Student: The target is Stress-response A/B barrel domain-containing protein: MIKHIVMWNLAGDTPESNRQACLLLKALFEGLAGRIPGLLKIEVGVDISRIDYACDVVLYSEFDSNEALAAYATHPEHLRVRRELADSRIARHQVDYAVP

The starting binder is a nanobody, numbered sequentially along its chain: ELQLVESGGGLVQAGGSLTVSCAASGFLFVLYRMGWSRQAPGKERELVAAIGYFGGADYADTVKGRFTISRDNAKNTLYLQMNSLKPEDTAMYYCAAKYLAGGNGNILEADYWGQGTQVTVSG

A model of the two together, with the target as the first chain:
Amino acid sequence: MIKHIVMWNLAGDTPESNRQACLLLKALFEGLAGRIPGLLKIEVGVDISRIDYACDVVLYSEFDSNEALAAYATHPEHLRVRRELADSRIARHQVDYAVP
Amino acid sequence: ELQLVESGGGLVQAGGSLTVSCAASGFLFVLYRMGWSRQAPGKERELVAAIGYFGGADYADTVKGRFTISRDNAKNTLYLQMNSLKPEDTAMYYCAAKYLAGGNGNILEADYWGQGTQVTVSG
Repeated sequence: MIKHIVMWNLAGDTPESNRQACLLLKALFEGLAGRIPGLLKIEVGVDISRIDYACDVVLYSEFDSNEALAAYATHPEHLRVRRELADSRIARHQVDYAVP
Repeated sequence: ELQLVESGGGLVQAGGSLTVSCAASGFLFVLYRMGWSRQAPGKERELVAAIGYFGGADYADTVKGRFTISRDNAKNTLYLQMNSLKPEDTAMYYCAAKYLAGGNGNILEADYWGQGTQVTVSG
């Protein structure tokens, strides 16, 4: 099993516009549940700390294999999510790791 | 609940310009792809333009280069700027909203429609 964890900062000139971008990203990614082969779990968290170096959102996902994670990158539903987010993701940090 | 109210329609001479707008109520605006369709008498409703929250826009071939869709996310308002209007643009123009998560973004299958605003191009 692979845990795929991604953190982003999102575009937004005001706290309200940033929060709306976070809500959209959450709805779009969580809407992939049941639509991506090998995707076992998906959740988006919105940061509540708001400290200087906190990211705005975290994607937490679990895939049954590396092959499933690789196929996800080009899956049409994932590409649609990326299109709707456009250039709104302005910083990215990622950890992928295997668990038994 | 999402409500859509169009305004700004009217009579305009061929070659003229007109802006129609659509006020959407509620904080749910962010979760919707927005768009315009139109229907002339005796014709099927057709897509005019659609736009995602971050501005990715699509246009029907018949309006490309003449019409511009935009959305003001702070005011929950959708706009259609129509330039170089032709008599064939005469139609009822409908605002539409389609929920983005878990499905396609097809505006002709929208979840919500406004009542429409009439655009008449004389000429």

All structures and effects on binding discussed here are inferred by computation, not observed in experiments.

What does the first round's substitution, G103Y in the binder's CDR3, do?

Tutor: It is expected to make little difference, so the starting design remains the parent sequence, the best so far on which each round builds. G103 makes a backbone hydrogen bond to target R80. Tyrosine keeps that bond and also lies against target R35 and E77, but the added contact brings no evident benefit.

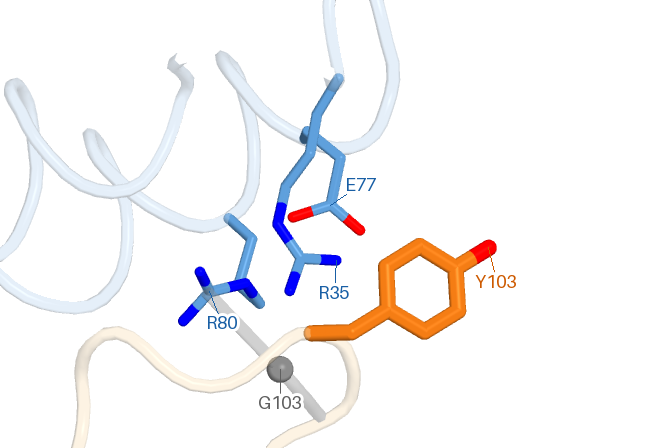
G103Y beside target R35, E77 and R80, with the old side chain in gray, the new one in orange and target residues in blue. Each close-up shows one of several predicted models, with close polar atoms joined by dashes; the text goes by what most predictions agree on, which may be fewer bonds.

Student: What about F54R, in CDR2?

Tutor: That is a large predicted loss. The binder's F54 ring rests against target A21, L24, L85 and S88, a mostly nonpolar patch. With arginine, the complex cannot be modelled reliably, so the new contacts are unknown. A charged group is probably a poor match for that surface.

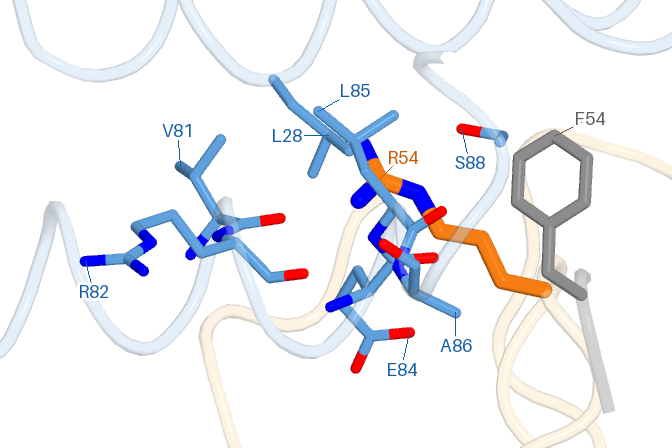
F54R laid onto the parent's pose, near target L28, E84, L85 and S88.

Student: How does R33D in CDR1 fare?

Tutor: It is expected to hurt badly. Binder R33 forms a salt bridge with target E84, although it also sits near the positive charge of target R83. The aspartate variant has no dependable placement. Reversing the charge presumably sacrifices the bridge and repels E84, outweighing any relief beside R83.

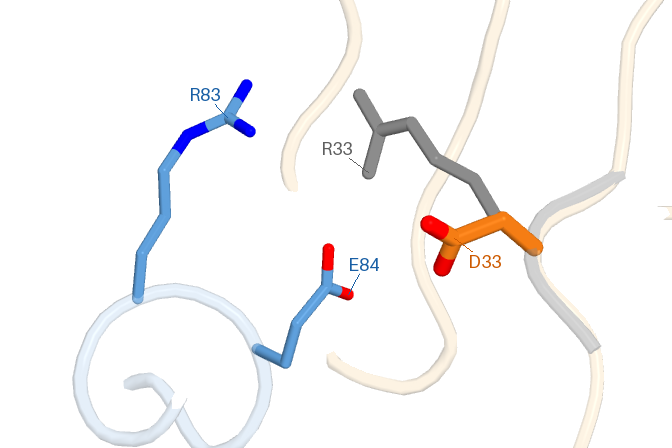
R33D laid onto the parent's pose, with target R83 and E84.

Student: And F54K?

Tutor: The predicted loss is large, and how this variant sits on the target is uncertain. Lysine, like arginine, puts a flexible, charged chain where the ring meets target L24 and L85. Both results suggest that the patch prefers a nonpolar partner.

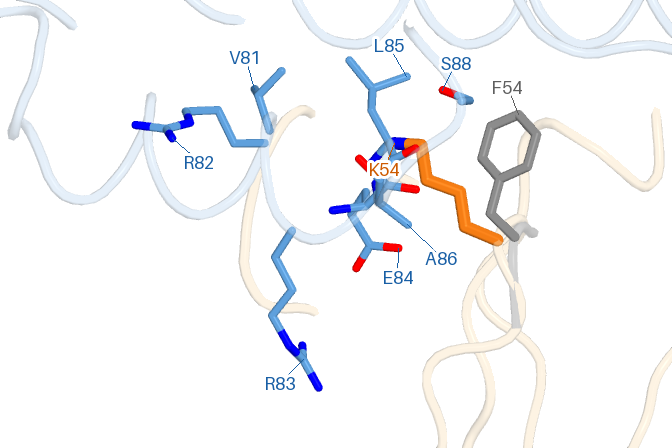
F54K laid onto the parent's pose, near target E84, L85, A86 and S88.

Student: What happens with L100Y in CDR3?

Tutor: This substitution is expected to hurt. Binder L100 leans on target E84 and hydrogen-bonds through its backbone to target R80. No trustworthy arrangement emerges for tyrosine, whose rigid, wider ring may not fit the space that leucine occupies.

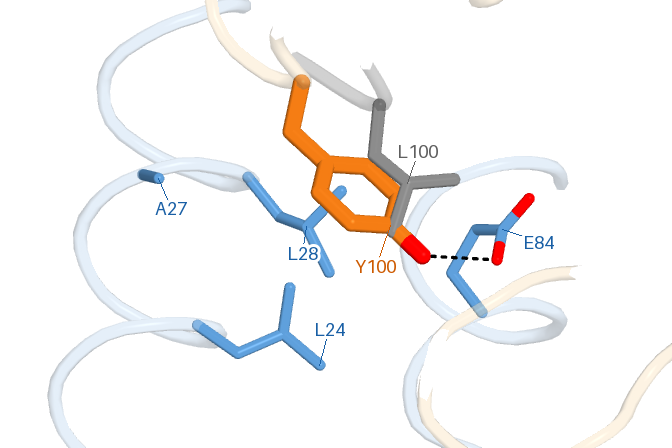
L100Y with target L24, A27, L28 and E84.

Student: Two residues along, what does G102Q do?

Tutor: Predicted binding is essentially unchanged, and the substitution is not kept. G102 makes a backbone hydrogen bond to target R35, whereas glutamine only grazes target R80. The contacts do not explain why losing that bond costs so little.

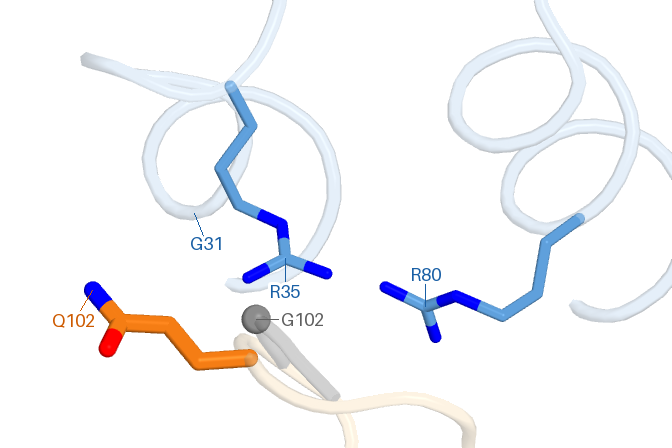
G102Q with target G31, R35 and R80.

Student: What is the outcome for R33Y?

Tutor: A large predicted loss, with no reliable picture of the complex. Tyrosine can form hydrogen bonds, but it has no positive charge with which to replace arginine's salt bridge to target E84. That is the likely cost.

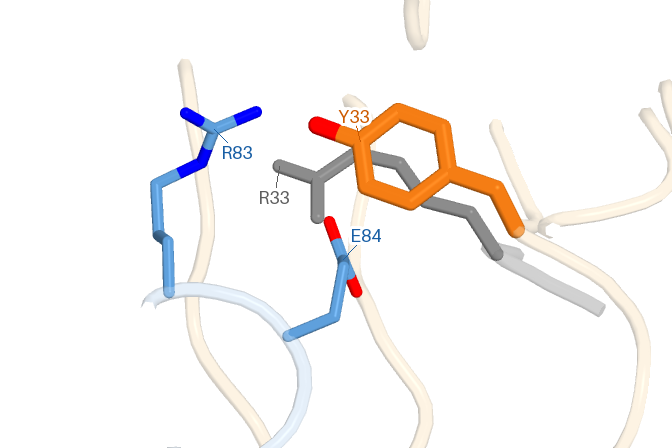
R33Y with target R83 and E84.

Student: How about F54M?

Tutor: Methionine is expected to hurt, though less than arginine or lysine at this position. Its contacts cannot be assigned with confidence. Staying nonpolar plausibly softens the loss, while a thin, flexible chain may cover target A21, L24 and L85 less well than a flat ring.

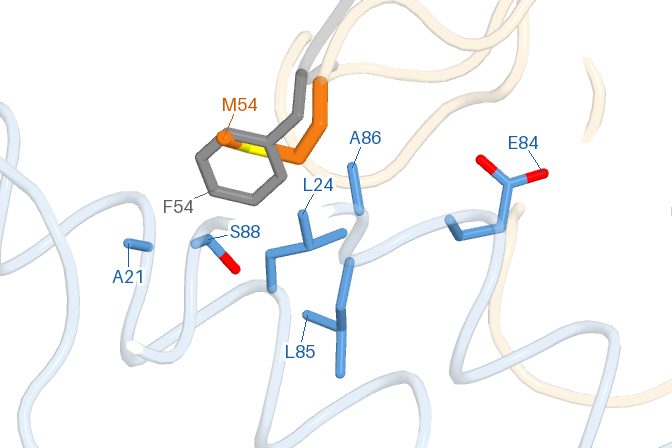
F54M among target A21, L24, L85 and S88.

Student: What does R33H give?

Tutor: It gives a large predicted loss and leaves the binding geometry unresolved. Histidine is shorter than arginine and mostly uncharged at neutral pH. Like aspartate and tyrosine, it probably cannot maintain the salt bridge with target E84.

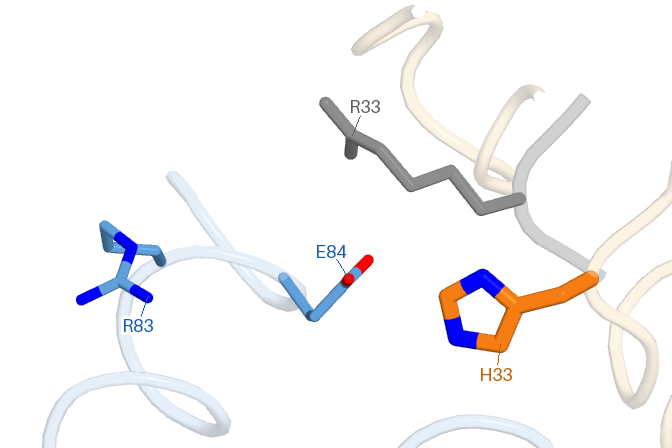
R33H with target R83 and E84.

Student: And G103E in CDR3?

Tutor: That is expected to hurt. An acid might seem suited to the nearby target R35 and R80, yet the variant cannot be placed reliably, and the fate of glycine's backbone bond to R80 is unknown. Since tyrosine is tolerated in the same parent sequence, charge may matter more here than size.

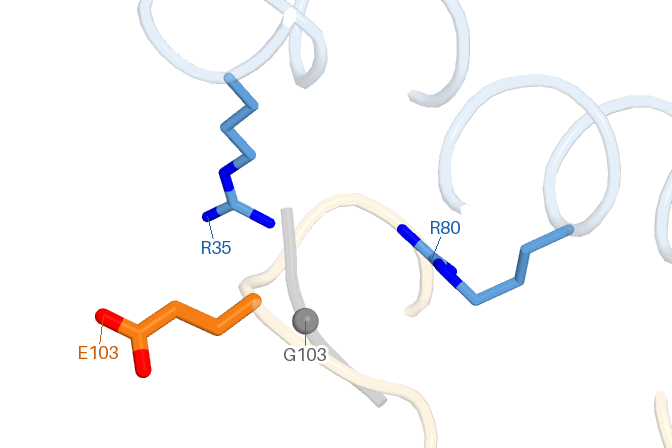
G103E with target R35 and R80.

Student: What comes of L31Y in CDR1?

Tutor: The prediction is about level, so the parent sequence stays. Binder L31 only brushes target L23, L24 and A27, while tyrosine settles against them, and binder V30 and L100 also gain contact with L24. As with G103Y, touching more of the target need not improve a design.

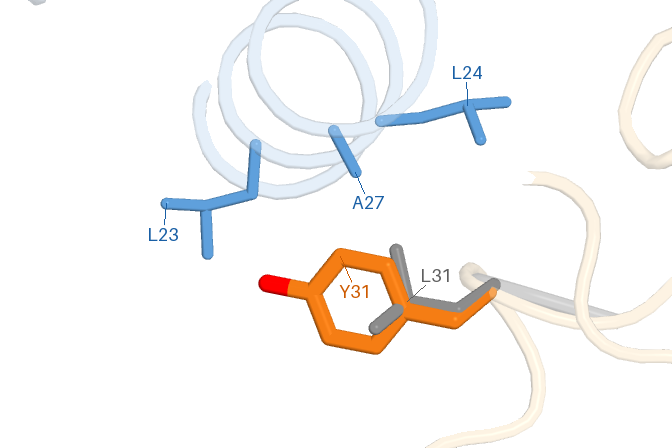
L31Y with target L23, L24 and A27.

Student: Suppose L31Y comes together with R33W and A101Q?

Tutor: Together they are expected to hurt severely. In the parent sequence, L31 skims the target helix, R33 pairs with target E84, and A101 in CDR3 sits against target A27. The variant has no credible placement to compare. Losing R33 is the natural suspect, given the other substitutions there and the neutrality of L31Y alone, but neither R33W nor A101Q is isolated.

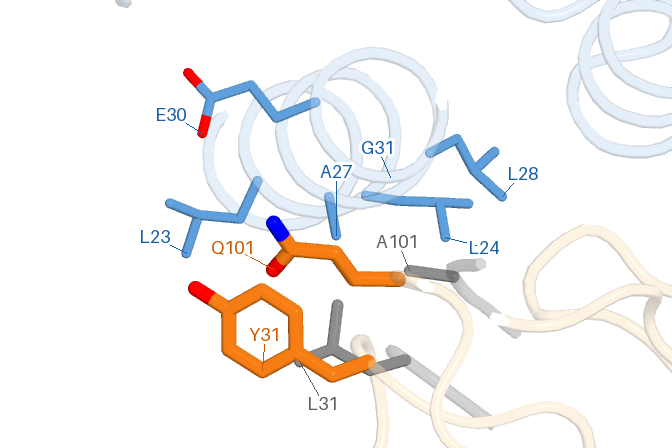
A101Q and L31Y near target L23, L24, A27 and G31.

Student: What does G56V in CDR2 do?

Tutor: It brings a large predicted gain, and this variant becomes the parent sequence. G56 has no lasting contact with the target, whereas valine presses against target R83. Arginine has a hydrocarbon stretch below its charged tip, which a small nonpolar side chain can cover. That may complement the salt bridge that binder D58 makes with the same residue.

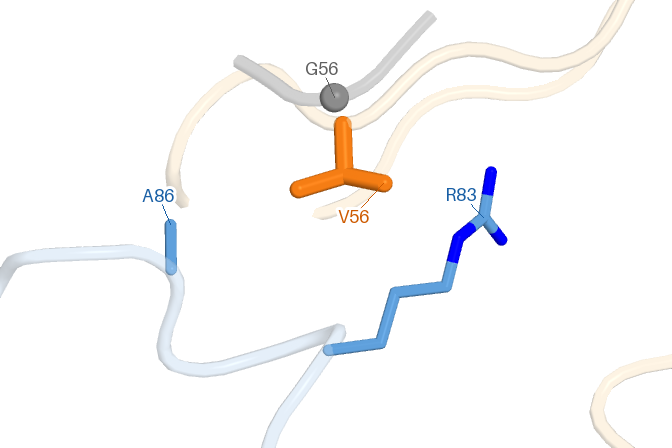
G56V with target R83 and A86.

Student: With V56 in place, what about L31I, Y99E and N106D?

Tutor: The combination is a predicted loss and is set aside. In this parent sequence, L31 rests on target L24, while isoleucine only skims L23, L24 and A27. In CDR3, Y99E gives up a faint contact with target A27, and position 106 has no persistent contact either way. Looser packing or the added negative charges could be responsible, but their effects cannot be separated.

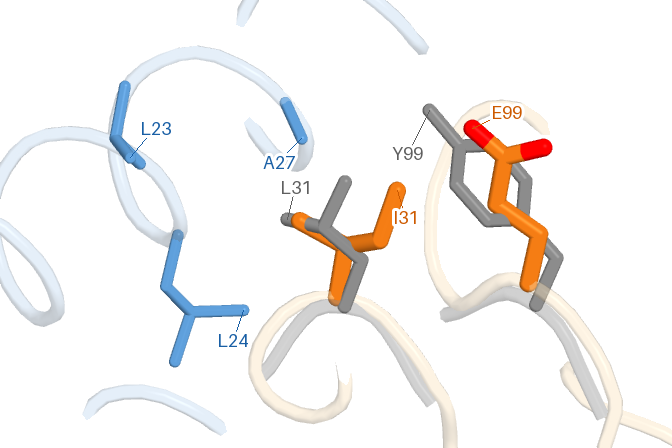
L31I and Y99E with target L23, L24 and A27.

Student: How does L28I in the binder's CDR1 turn out?

Tutor: No real change is predicted, and it is not carried forward. Neither leucine nor isoleucine engages the target steadily from this position, which fits a neutral swap. Binder V30 picks up contact with target L24, without apparent benefit.

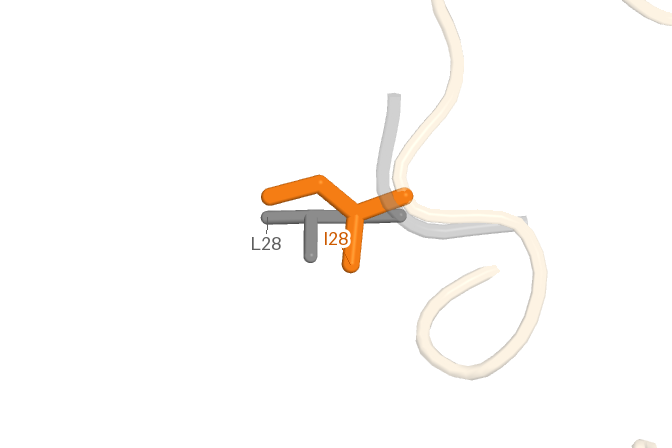
L28I in the binder, with no target residue close enough to be drawn.

Student: What about L100M?

Tutor: It is expected to help, and M100 joins the parent sequence. Methionine retains leucine's contact with target E84 and the backbone hydrogen bond to R80, and also reaches target L24. An unbranched, flexible chain can plausibly extend to that nonpolar surface through a space that suits tyrosine's ring poorly.

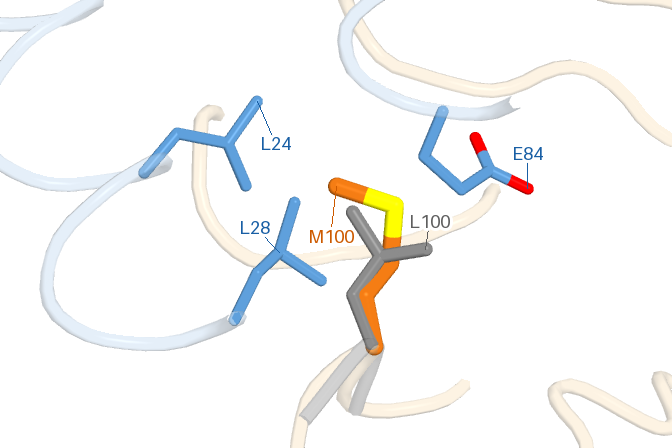
L100M with target L24, L28 and E84.

Student: What happens when A57T, A101G and G105T are combined?

Tutor: The result is a predicted gain, and all three are carried forward. In CDR2, A57 has only a glancing contact with target R83, while T57 makes a backbone hydrogen bond to it. In CDR3, T105 lies against target R80, where glycine has no steady contact, and G101 trades alanine's packing on target A27 for a light touch on A27 and G31. Binder L31 also gains contact with target L23, and binder Y99 with A27. The loops may be settling differently, but no single substitution can take the credit.

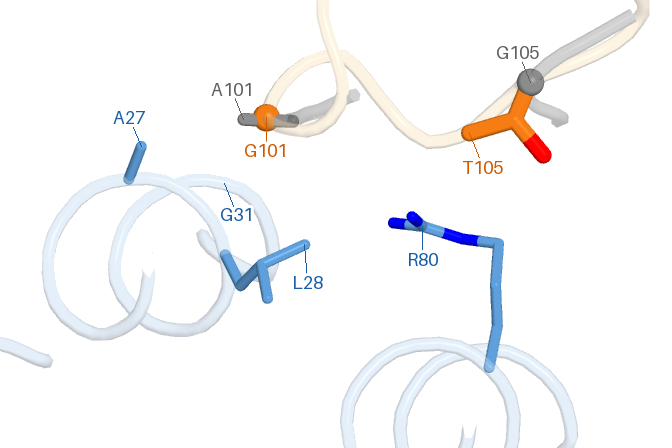
A101G and G105T with target A27, L28, G31 and R80.

Student: On that parent sequence, what does G103W do?

Tutor: Tryptophan is expected to hurt, so glycine stays. The ring lies against target R35, but position 103 loses its backbone hydrogen bond to target R80, and binder G102 gains one instead. The bulk may shift the loop unfavorably. Tyrosine keeps the bond and is tolerated, though in a different parent sequence.

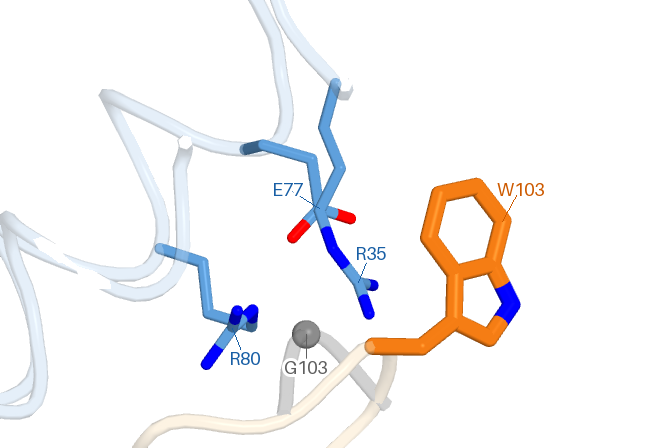
G103W with target R35, E77 and R80.

Student: And G52K in CDR2?

Tutor: A large loss is predicted, and the parent sequence stands. G52 just grazes target E84, and the lysine variant yields no dependable model of the complex. Although lysine could in principle pair with E84, there may be no room for a long side chain, or the loop may need glycine's backbone freedom.

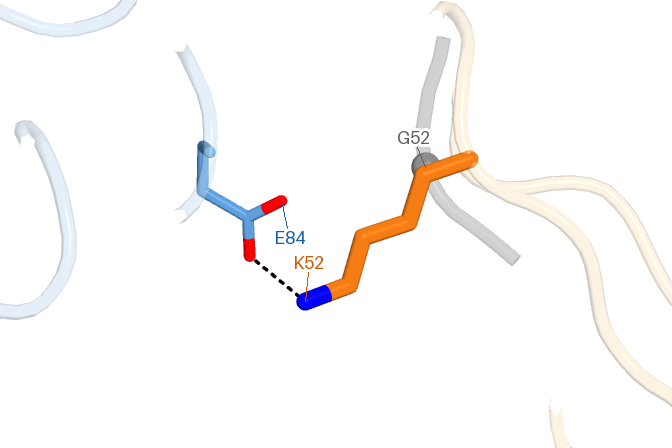
G52K with target E84.

Student: Which design comes out best overall?

Tutor: The one carrying G56V, A57T, L100M, A101G and G105T, a large predicted gain over the start with a confidently modelled interface: ELQLVESGGGLVQAGGSLTVSCAASGFLFVLYRMGWSRQAPGKERELVAAIGYFGVTDYADTVKGRFTISRDNAKNTLYLQMNSLKPEDTAMYYCAAKYMGGGNTNILEADYWGQGTQVTVSG

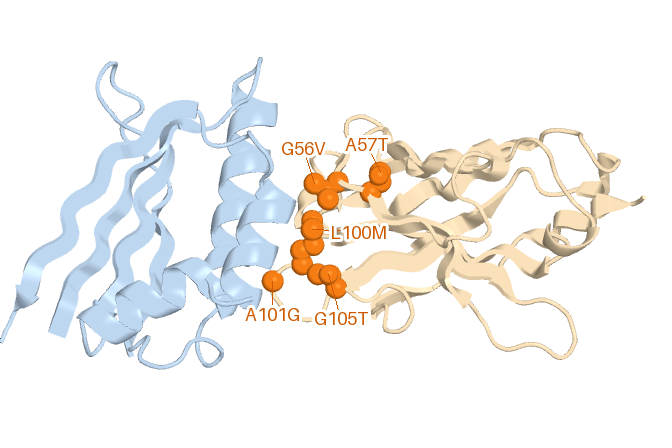
The whole final complex, with the target in pale blue, the binder in pale orange and the side chains that differ from the start as orange spheres.

Student: So what does this target want from a binder?

Tutor: The predictions favor nonpolar cover for the surface around target L24. That means phenylalanine at binder position 54, against target A21, L24 and L85, supported by L31, Y53 and a flexible methionine at 100. Next to this, they favor matched charges, with binder R33 pairing with target E84 and binder D58 with target R83, although D58 is never varied. A small nonpolar side chain at 56, valine against R83, gives the clearest predicted gain from a single substitution.

Target R80 and R35 are met by backbone hydrogen bonds from binder M100, G102 and G103, though the bond from G102 appears dispensable. Binder T57, G101 and T105 are favored as a set.

On the binder, the predictions argue against replacing R33, exchanging the F54 ring for a flexible chain, especially a positively charged one, and placing lysine at 52, tyrosine at 100, or glutamate or tryptophan at 103. Extra contact from tyrosine at 31 or 103 is not expected to help by itself.